The target is a ubiquitin-like domain-containing protein from Solanaceae.

Target sequence, possibly a single domain: MAGGPRIRIKVESPTSKFYTEVRGNSTVKELMKIIIKVWGDEYMSVYHKSTKMKSDQPLSAYHIKDGSIVKIKIFAEPPDEPPQRPTWTRQPLASGHST

Starting nanobody binder, numbered sequentially along its chain: EVQLVESGGGLVQPGGSLRLSCAASGRTSSINDMAWFRQAPGQEREFVAGIDVREDIFLYADSVRGRFTNSRDNSKNTLYLQMNSLRAEDTAVYYCAATTNPYNTHFMRPSSYDYWGQGTLVTVSS

In silico complex, binder last:
């Protein structure tokens, strides 16, 4: 069985909030998947207090425990192909999302 | 096809507790998400609590923070909602809902759910 003990955390956006139970050893990426499941596909950064959390780190690395609050900041638009990387052209989204 | 049957509603005084059950039958292995919604007279259905059963993810509306707890009996395909510290504003018909869509986003929206129970009435009154 994966995971550690469950903790309840509150997730806040600028306009809305919910809370969820996660395991203490969950990663930030796993939490971001939960947020997408609740509010849909958005580009976001996640914060504990004023610290931006890295997606590949466990929640415990940021001292998240029962009752902690995670805040999100939503990006204004989806990423385009970055203009400073003209050295590549790829099929627009030809990967598994074309279904 | 999935069938959902709620039970456990009733009349309870403020501060009291109730435990709701939602028994799922039919193609239950296809269920990805289950949730409780409630509807008071003259209001829209409101998300209360839910679970992604495949990822074992539990979600709660802020309005019920700390008072309600989802749990699941893995052997019975049954979702439970333990409701504590009940208040008059918790009075509503409580509905169990499910979807088989593994790509459900907007988890807290009723339109994301394909299967619904008939509802069970909870009345919080002295």
């Amino acid at each position: 069985m994966a995971g550690g003990p469950r903790i309840r955390i509150k997730v806040e956006s600028p306009t809305s909030k919910f809370y969820t139970e996660v395991r203490g050893n969950s990663t930030v990426k796993e939490l971001m998947k939960i947020i997408i499941k609740v509010w849909g596909d958005e580009y976001m950064s996640v914060y504990h207090k004023s610290t931006k959390m890295k997606s590949d780190q466990p929640l415990s690395a940021y001292h998240i425990k029962d009752g902690s609050i995670v805040k999100i900041k939503i990006f204004a638009e989806p990423p385009d192909e970055p203009p400073q990387r003209p050295t590549w052209t790829r099929q627009p989204l030809a990967s598994g999302h074309s279904t | 096809e999935v069938q959902l049957v709620e039970s456990g509603g009733g009349l309870v005084q403020p501060g009291g507790s109730l435990r709701l059950s939602c028994a799922a039958s039919g193609r239950t292995s296809s269920i990805n998400d289950m949730a409780w919604f409630r509807q008071a007279p003259g209001q829209e259905r409101e998300f209360v609590a839910g679970i992604d059963v495949r990822e074992d993810i539990f979600l709660y509306a802020d309005s019920v923070r700390g008072r309600f707890t989802n749990s699941r009996d893995n052997s019975k395909n049954t979702l439970y909602l333990q409701m504590n510290s009940l208040r008059a504003e918790d009075t509503a018909v409580y509905y169990c809902a499910a979807t088989t869509n593994p790509y459900n986003t907007h988890f807290m929206r009723p339109s994301s759910y394909d299967y619904w129970g008939q509802g069970t009435l909870v009345t919080v009154s002295s």

All structures and binding effects described here are computed, not measured.

## Trial 1

If D33E+F107G went into the binder, would the complex be more or less stable?

Result: Far less stable, by prediction. In the starting design, Asp33 in CDR1 forms a salt bridge with target Lys37, while Phe107 in CDR3 lies against target Lys37 and Val38. Glutamate lengthens the acidic side chain and glycine removes the ring, so either could loosen the hold on this target helix. The variant cannot be placed reliably, and the starting design remains the incumbent.

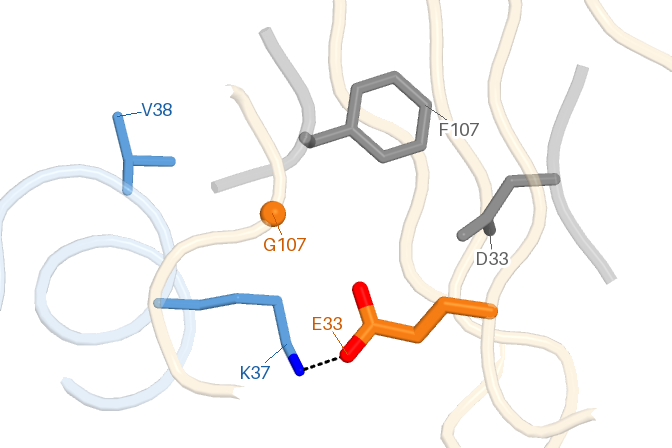
D33E+F107G with target Lys37 and Val38, showing old side chains in gray, new ones in orange and target residues in blue. Here and below, any dashes link polar atoms that lie close in one sampled model; some don't hold up in repeat predictions, and the text doesn't count them.

## Trial 2

What's the likely effect of D33G+T105I?

Result: Likely a large loss in binding. Glycine removes the charge that pairs binder Asp33 with target Lys37. Isoleucine replaces the polar Thr105 of CDR3, which only grazes target Ile36, Lys37 and Gly40. The missing salt bridge is a plausible cause, but the edits are not separated and the new contacts are uncertain.

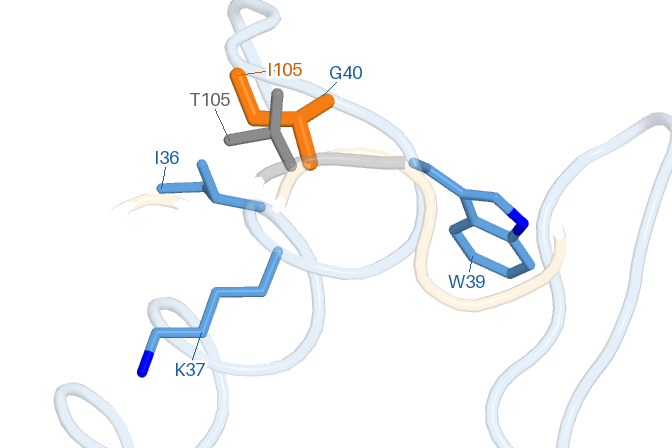
T105I with target Ile36, Lys37, Trp39 and Gly40.

## Trial 3

Does N32W+N104Y push the binder's affinity up or down?

Result: Sharply down, as modelled. Binder Asn32 in CDR1 and Asn104 in CDR3 make only glancing contact with target Lys37. Large aromatic rings may crowd that lysine or reshape the loops, though there is no dependable model of the complex to show it.

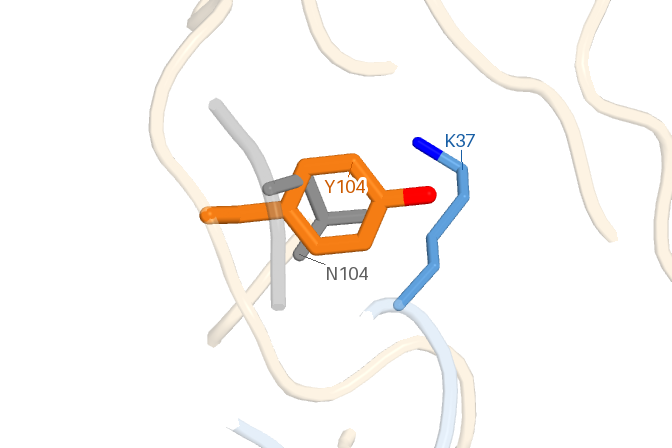
N104Y near target Lys37, with the variant overlaid on the earlier design's pose.

## Trial 4

Would H106R+S112N, both in CDR3, make the complex more or less stable?

Result: About equally stable in the prediction, so neither edit is kept. Binder Arg106 preserves histidine's backbone hydrogen bond with target Lys37, and also rests against target Trp39 and bonds to its backbone. Binder position 112 has no lasting target contact before or after. Extra contacts need not improve a design.

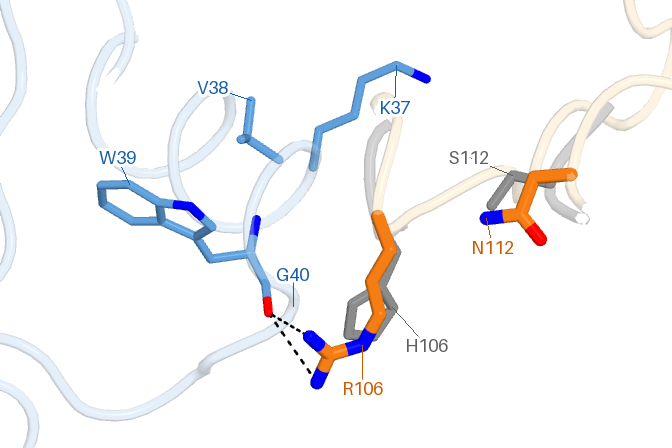
H106R+S112N with target Lys37, Val38, Trp39 and Gly40.

## Trial 5

What is D56R+I57G, in CDR2, likely to do?

Result: A large loss in binding is expected. Binder Asp56 forms salt bridges with target Arg6 and Arg23, and binder Ile57 sits against target Ile34. Arginine would bring positive charge to a positive patch, while glycine removes a hydrophobic contact. Either could explain why no convincing bound arrangement emerges.

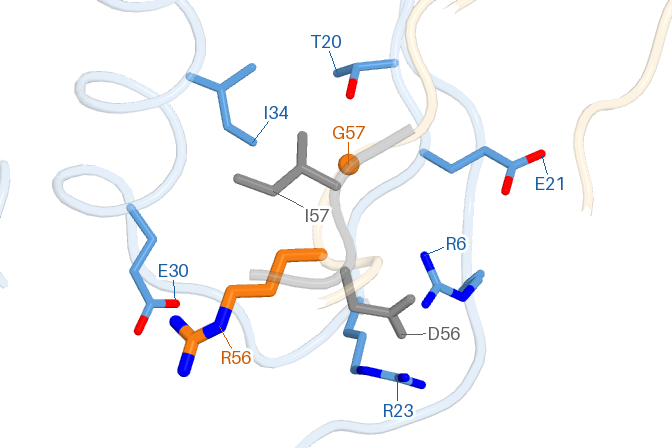
D56R+I57G overlaid on the earlier design's pose, with target residues including Arg6, Arg23 and Ile34.

## Trial 6

In your opinion, does L59F move affinity up or down?

Result: Neither direction, the prediction suggests, and leucine stays. Leu59 in CDR2 nestles between target Phe18, on a strand, and Val38, on the helix. Phenylalanine keeps both and reaches target Ile34, but binder Asp62 loses its salt bridge with target Lys10. The gain and loss may cancel.

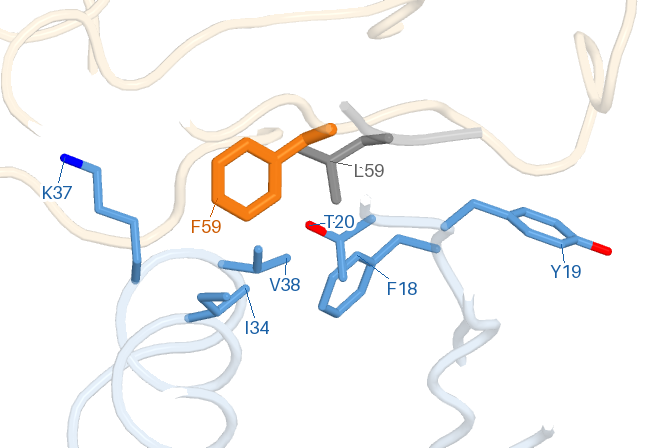
L59F with target residues including Phe18, Ile34 and Val38.

## Trial 7

With D56M+M108W in the binder, would the complex be more or less stable?

Result: Predicted to be far less stable. Methionine cannot reproduce binder Asp56's salt bridges with target Arg6 and Arg23. In CDR3, tryptophan may be too bulky where Met108 meets target Val38. The variant's placement is uncertain, and neither edit can be blamed alone.

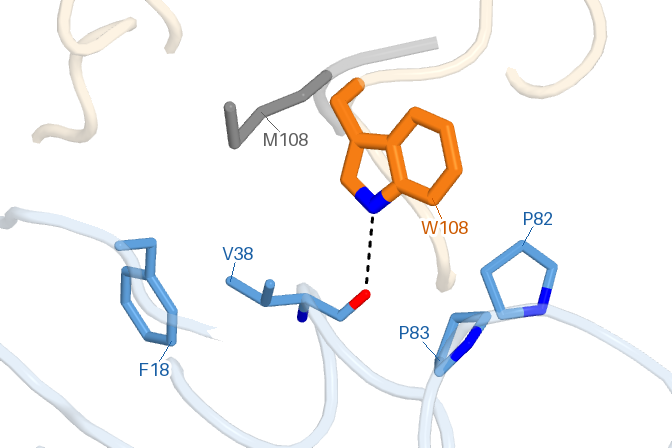
M108W with target Phe18, Val38, Pro82 and Pro83.

## Trial 8

What's the likely effect of D33S+F107H?

Result: Likely a loss in binding. Binder Ser33 gives up the salt bridge to target Lys37 and finds no regular partner. Binder His107 hydrogen-bonds to the backbone of target Lys37 and Val38, but lacks phenylalanine's packing against Val38. Binder Thr105 and His106 gain some packing nearby, yet the new contacts apparently do not repay those lost.

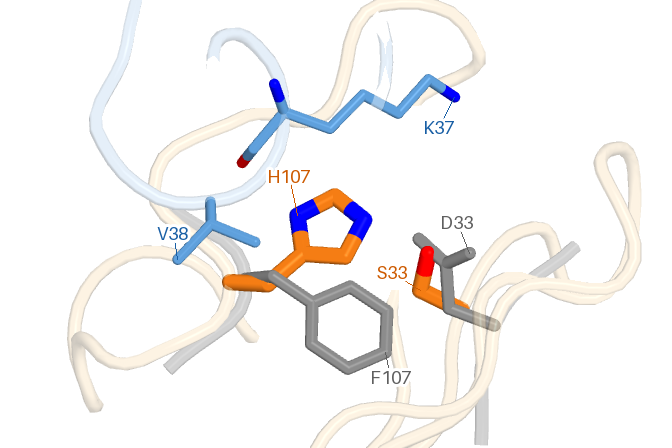
D33S+F107H with target Lys37 and Val38.

## Trial 9

Would you expect D52Y+H106W to push affinity up or down?

Result: Down, by prediction. Asp52 in CDR2 joins binder Asp33 in pairing with target Lys37, and tyrosine removes its charge. Binder His106 bonds to that lysine through its backbone, which tryptophan could in principle also do. The lost charge is therefore a reasonable suspect, although the variant's contacts cannot be established.

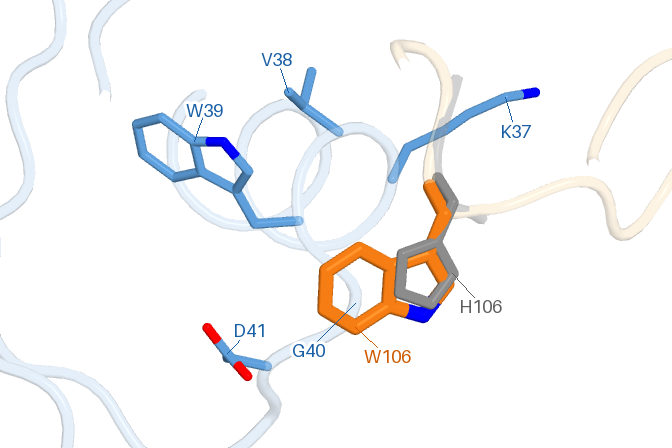
H106W with target Lys37 through Asp41.

## Trial 10

If H106M went in alone, would the complex be more or less stable?

Result: About equally stable, as computed, so the starting design is still the incumbent. Binder Met106 only brushes target Lys37 and Val38, and the backbone hydrogen bond to Lys37 drops away. Neither that bond nor the histidine ring appears essential.

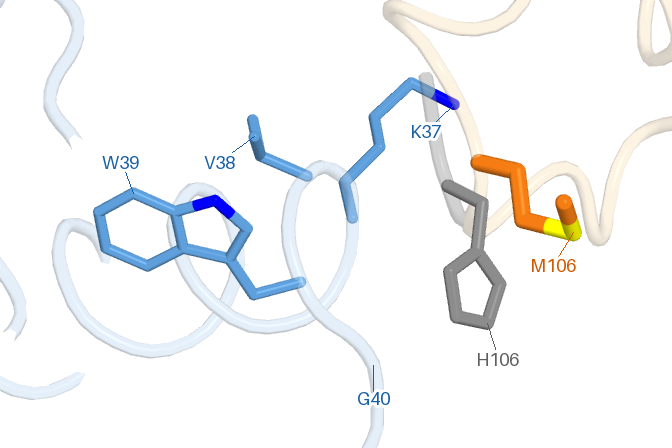
H106M with target Lys37, Val38, Trp39 and Gly40.

## Trial 11

What is T105Q+H106R likely to do?

Result: A gain in binding is predicted, and both edits enter the incumbent. Where threonine hardly reached the target, binder Gln105 lies against target Ile36 and Gly40 and hydrogen-bonds to the backbone of Gly40 and Asp41. Binder Arg106 keeps the backbone bond with target Lys37, and binder Met108 gains contact with target Phe18. A longer polar side chain plausibly suits the exposed backbone just past the helix. The neutral outcome of H106R+S112N also points toward glutamine, but T105Q is not tested alone.

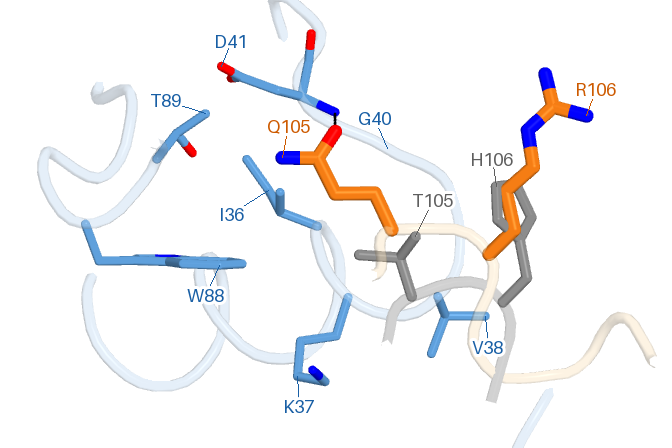
T105Q+H106R with target residues including Ile36, Lys37, Gly40 and Asp41.

## Trial 12

Does P102Y, in CDR3, send affinity up or down?

Result: Down in the prediction, so proline stays. Neither residue at binder position 102 holds a contact with the target, yet binder Leu59 loses its packing against target Val38. Proline's rigidity may help shape the loop and indirectly support the interface.

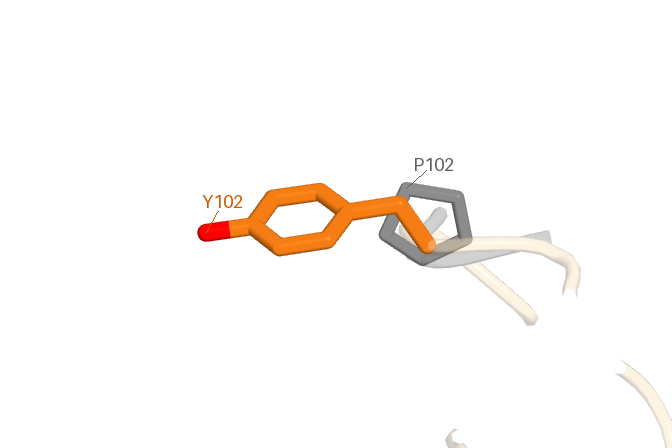
P102Y, with no target residue near enough to draw.

## Trial 13

Would D33W+D52E leave the complex more or less stable?

Result: Far less stable, as modelled. Both binder aspartates form salt bridges with target Lys37. Tryptophan replaces one charge with bulk, while glutamate keeps the other on a longer arm. No trustworthy placement emerges, which may mean that this site depends on fit as well as charge.

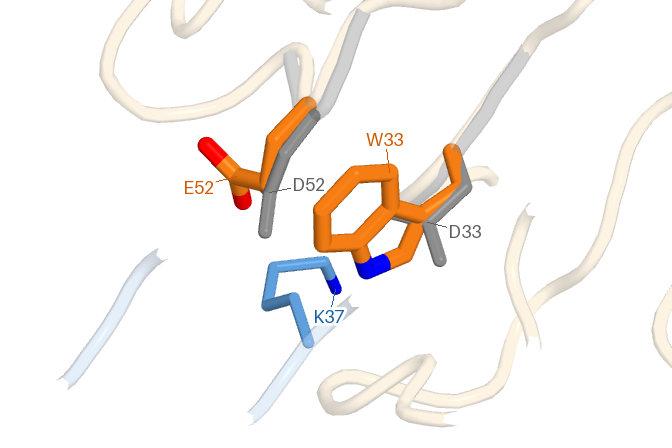
D33W+D52E near target Lys37, with the variant overlaid on the earlier design's pose.

## Trial 14

What's the likely effect of L59Y?

Result: Likely a gain in binding, and the edit joins the incumbent. Binder Tyr59 keeps leucine's contacts with target Phe18 and Val38 and adds Ile34, so its ring may fill this hydrophobic patch better. Phenylalanine reached the same residues without benefit, but in an earlier design and with a salt bridge lost elsewhere. No such loss appears here, and the contacts show no specific role for the hydroxyl.

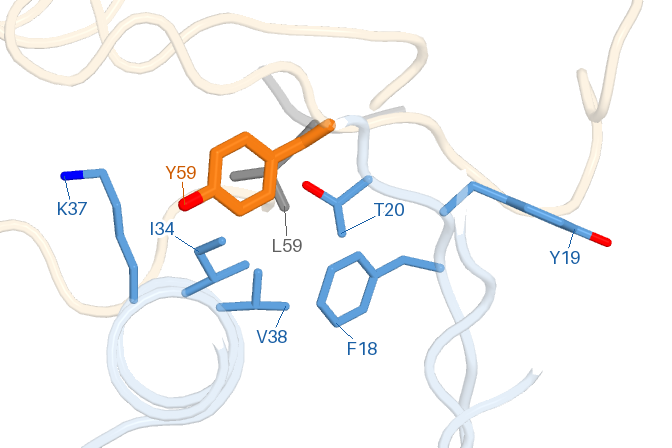
L59Y with target residues including Phe18, Ile34 and Val38.

## Trial 15

Which way would you expect S112G+Y113W to push affinity?

Result: Up, by prediction, and both edits are carried forward. Neither CDR3 position engages the target consistently before or after, and binder Gln105 even loses its backbone hydrogen bond with target Gly40. The contacts do not explain the gain, though a change in loop shape is possible.

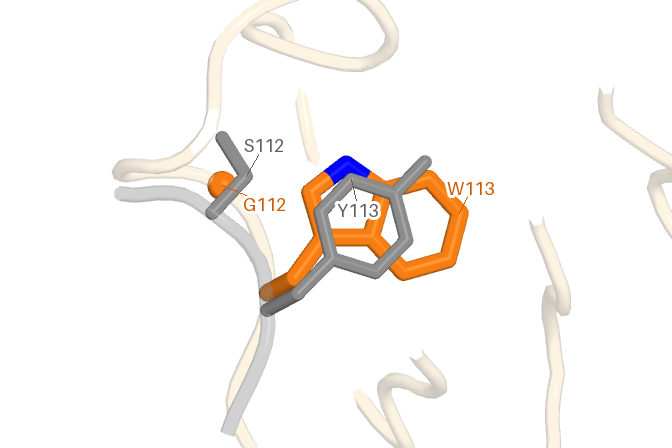
S112G+Y113W, with no target residue near enough to draw.

## Trial 16

If N104L went into the binder, would the complex be more or less stable?

Result: Predicted to be less stable, so the incumbent stands. Like asparagine, binder Leu104 only skims target Lys37. Binder Arg106 gains contacts with target Trp39 and Gly40, but binder Gln105 loses its packing against target Ile36, and binder Asp62 loses a salt bridge with target Lys17. These indirect losses may outweigh the gains.

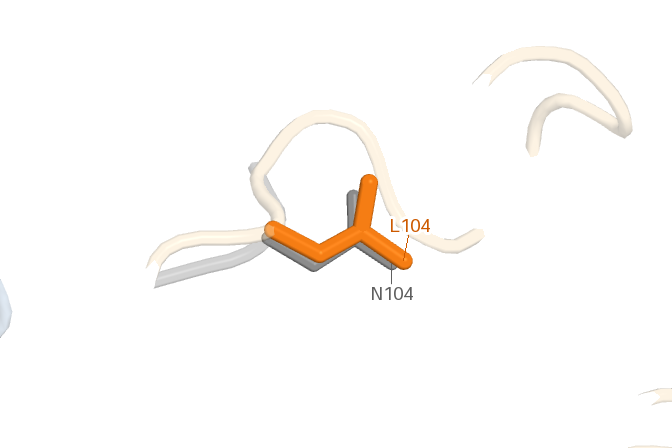
N104L, with no target residue near enough to draw.

## Which design comes out best?

The best design carries L59Y+T105Q+H106R+S112G+Y113W. It is predicted to bind far better than the starting nanobody, and its interface is modelled with confidence.

Final sequence: EVQLVESGGGLVQPGGSLRLSCAASGRTSSINDMAWFRQAPGQEREFVAGIDVREDIFYYADSVRGRFTNSRDNSKNTLYLQMNSLRAEDTAVYYCAATTNPYNQRFMRPSGWDYWGQGTLVTVSS

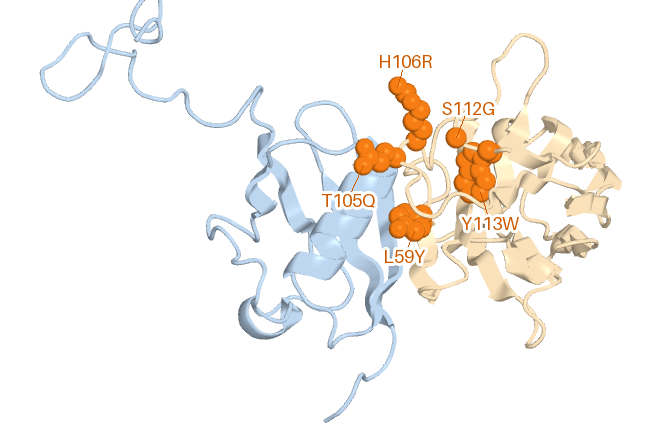
The final complex, with the target in pale blue, the binder in pale orange and side chains that differ from the start as orange spheres.

## What does this target want from a binder?

The predictions favor short acidic side chains facing the target's positive charges: binder Asp33 and Asp52 at target Lys37, and binder Asp56 at target Arg6 and Arg23. They also favor hydrophobic cover for target Phe18, Ile34 and Val38, supplied by binder Ile57, Tyr59, Phe107 and Met108. Binder Phe58 and Tyr60 pair their backbones with the target strand at Glu21 and Tyr19, and binder Asp62 pairs its charge with target Lys17, though no trial edits these positions.

In CDR3, the favored design has the long, polar Gln105 reaching the target loop at Gly40 and Asp41. Binder position 106 appears tolerant of histidine, methionine or arginine, while Gly112 and Trp113 help as a pair for reasons that remain unclear.

The predictions argue against P102Y and N104L. They also disfavor removing the binder's interface aspartates, replacing Phe107 with a tiny or polar residue, and crowding target Lys37 or Val38 with new bulky rings from binder positions 32, 33, 52, 104 or 108, although those lessons rest on paired edits.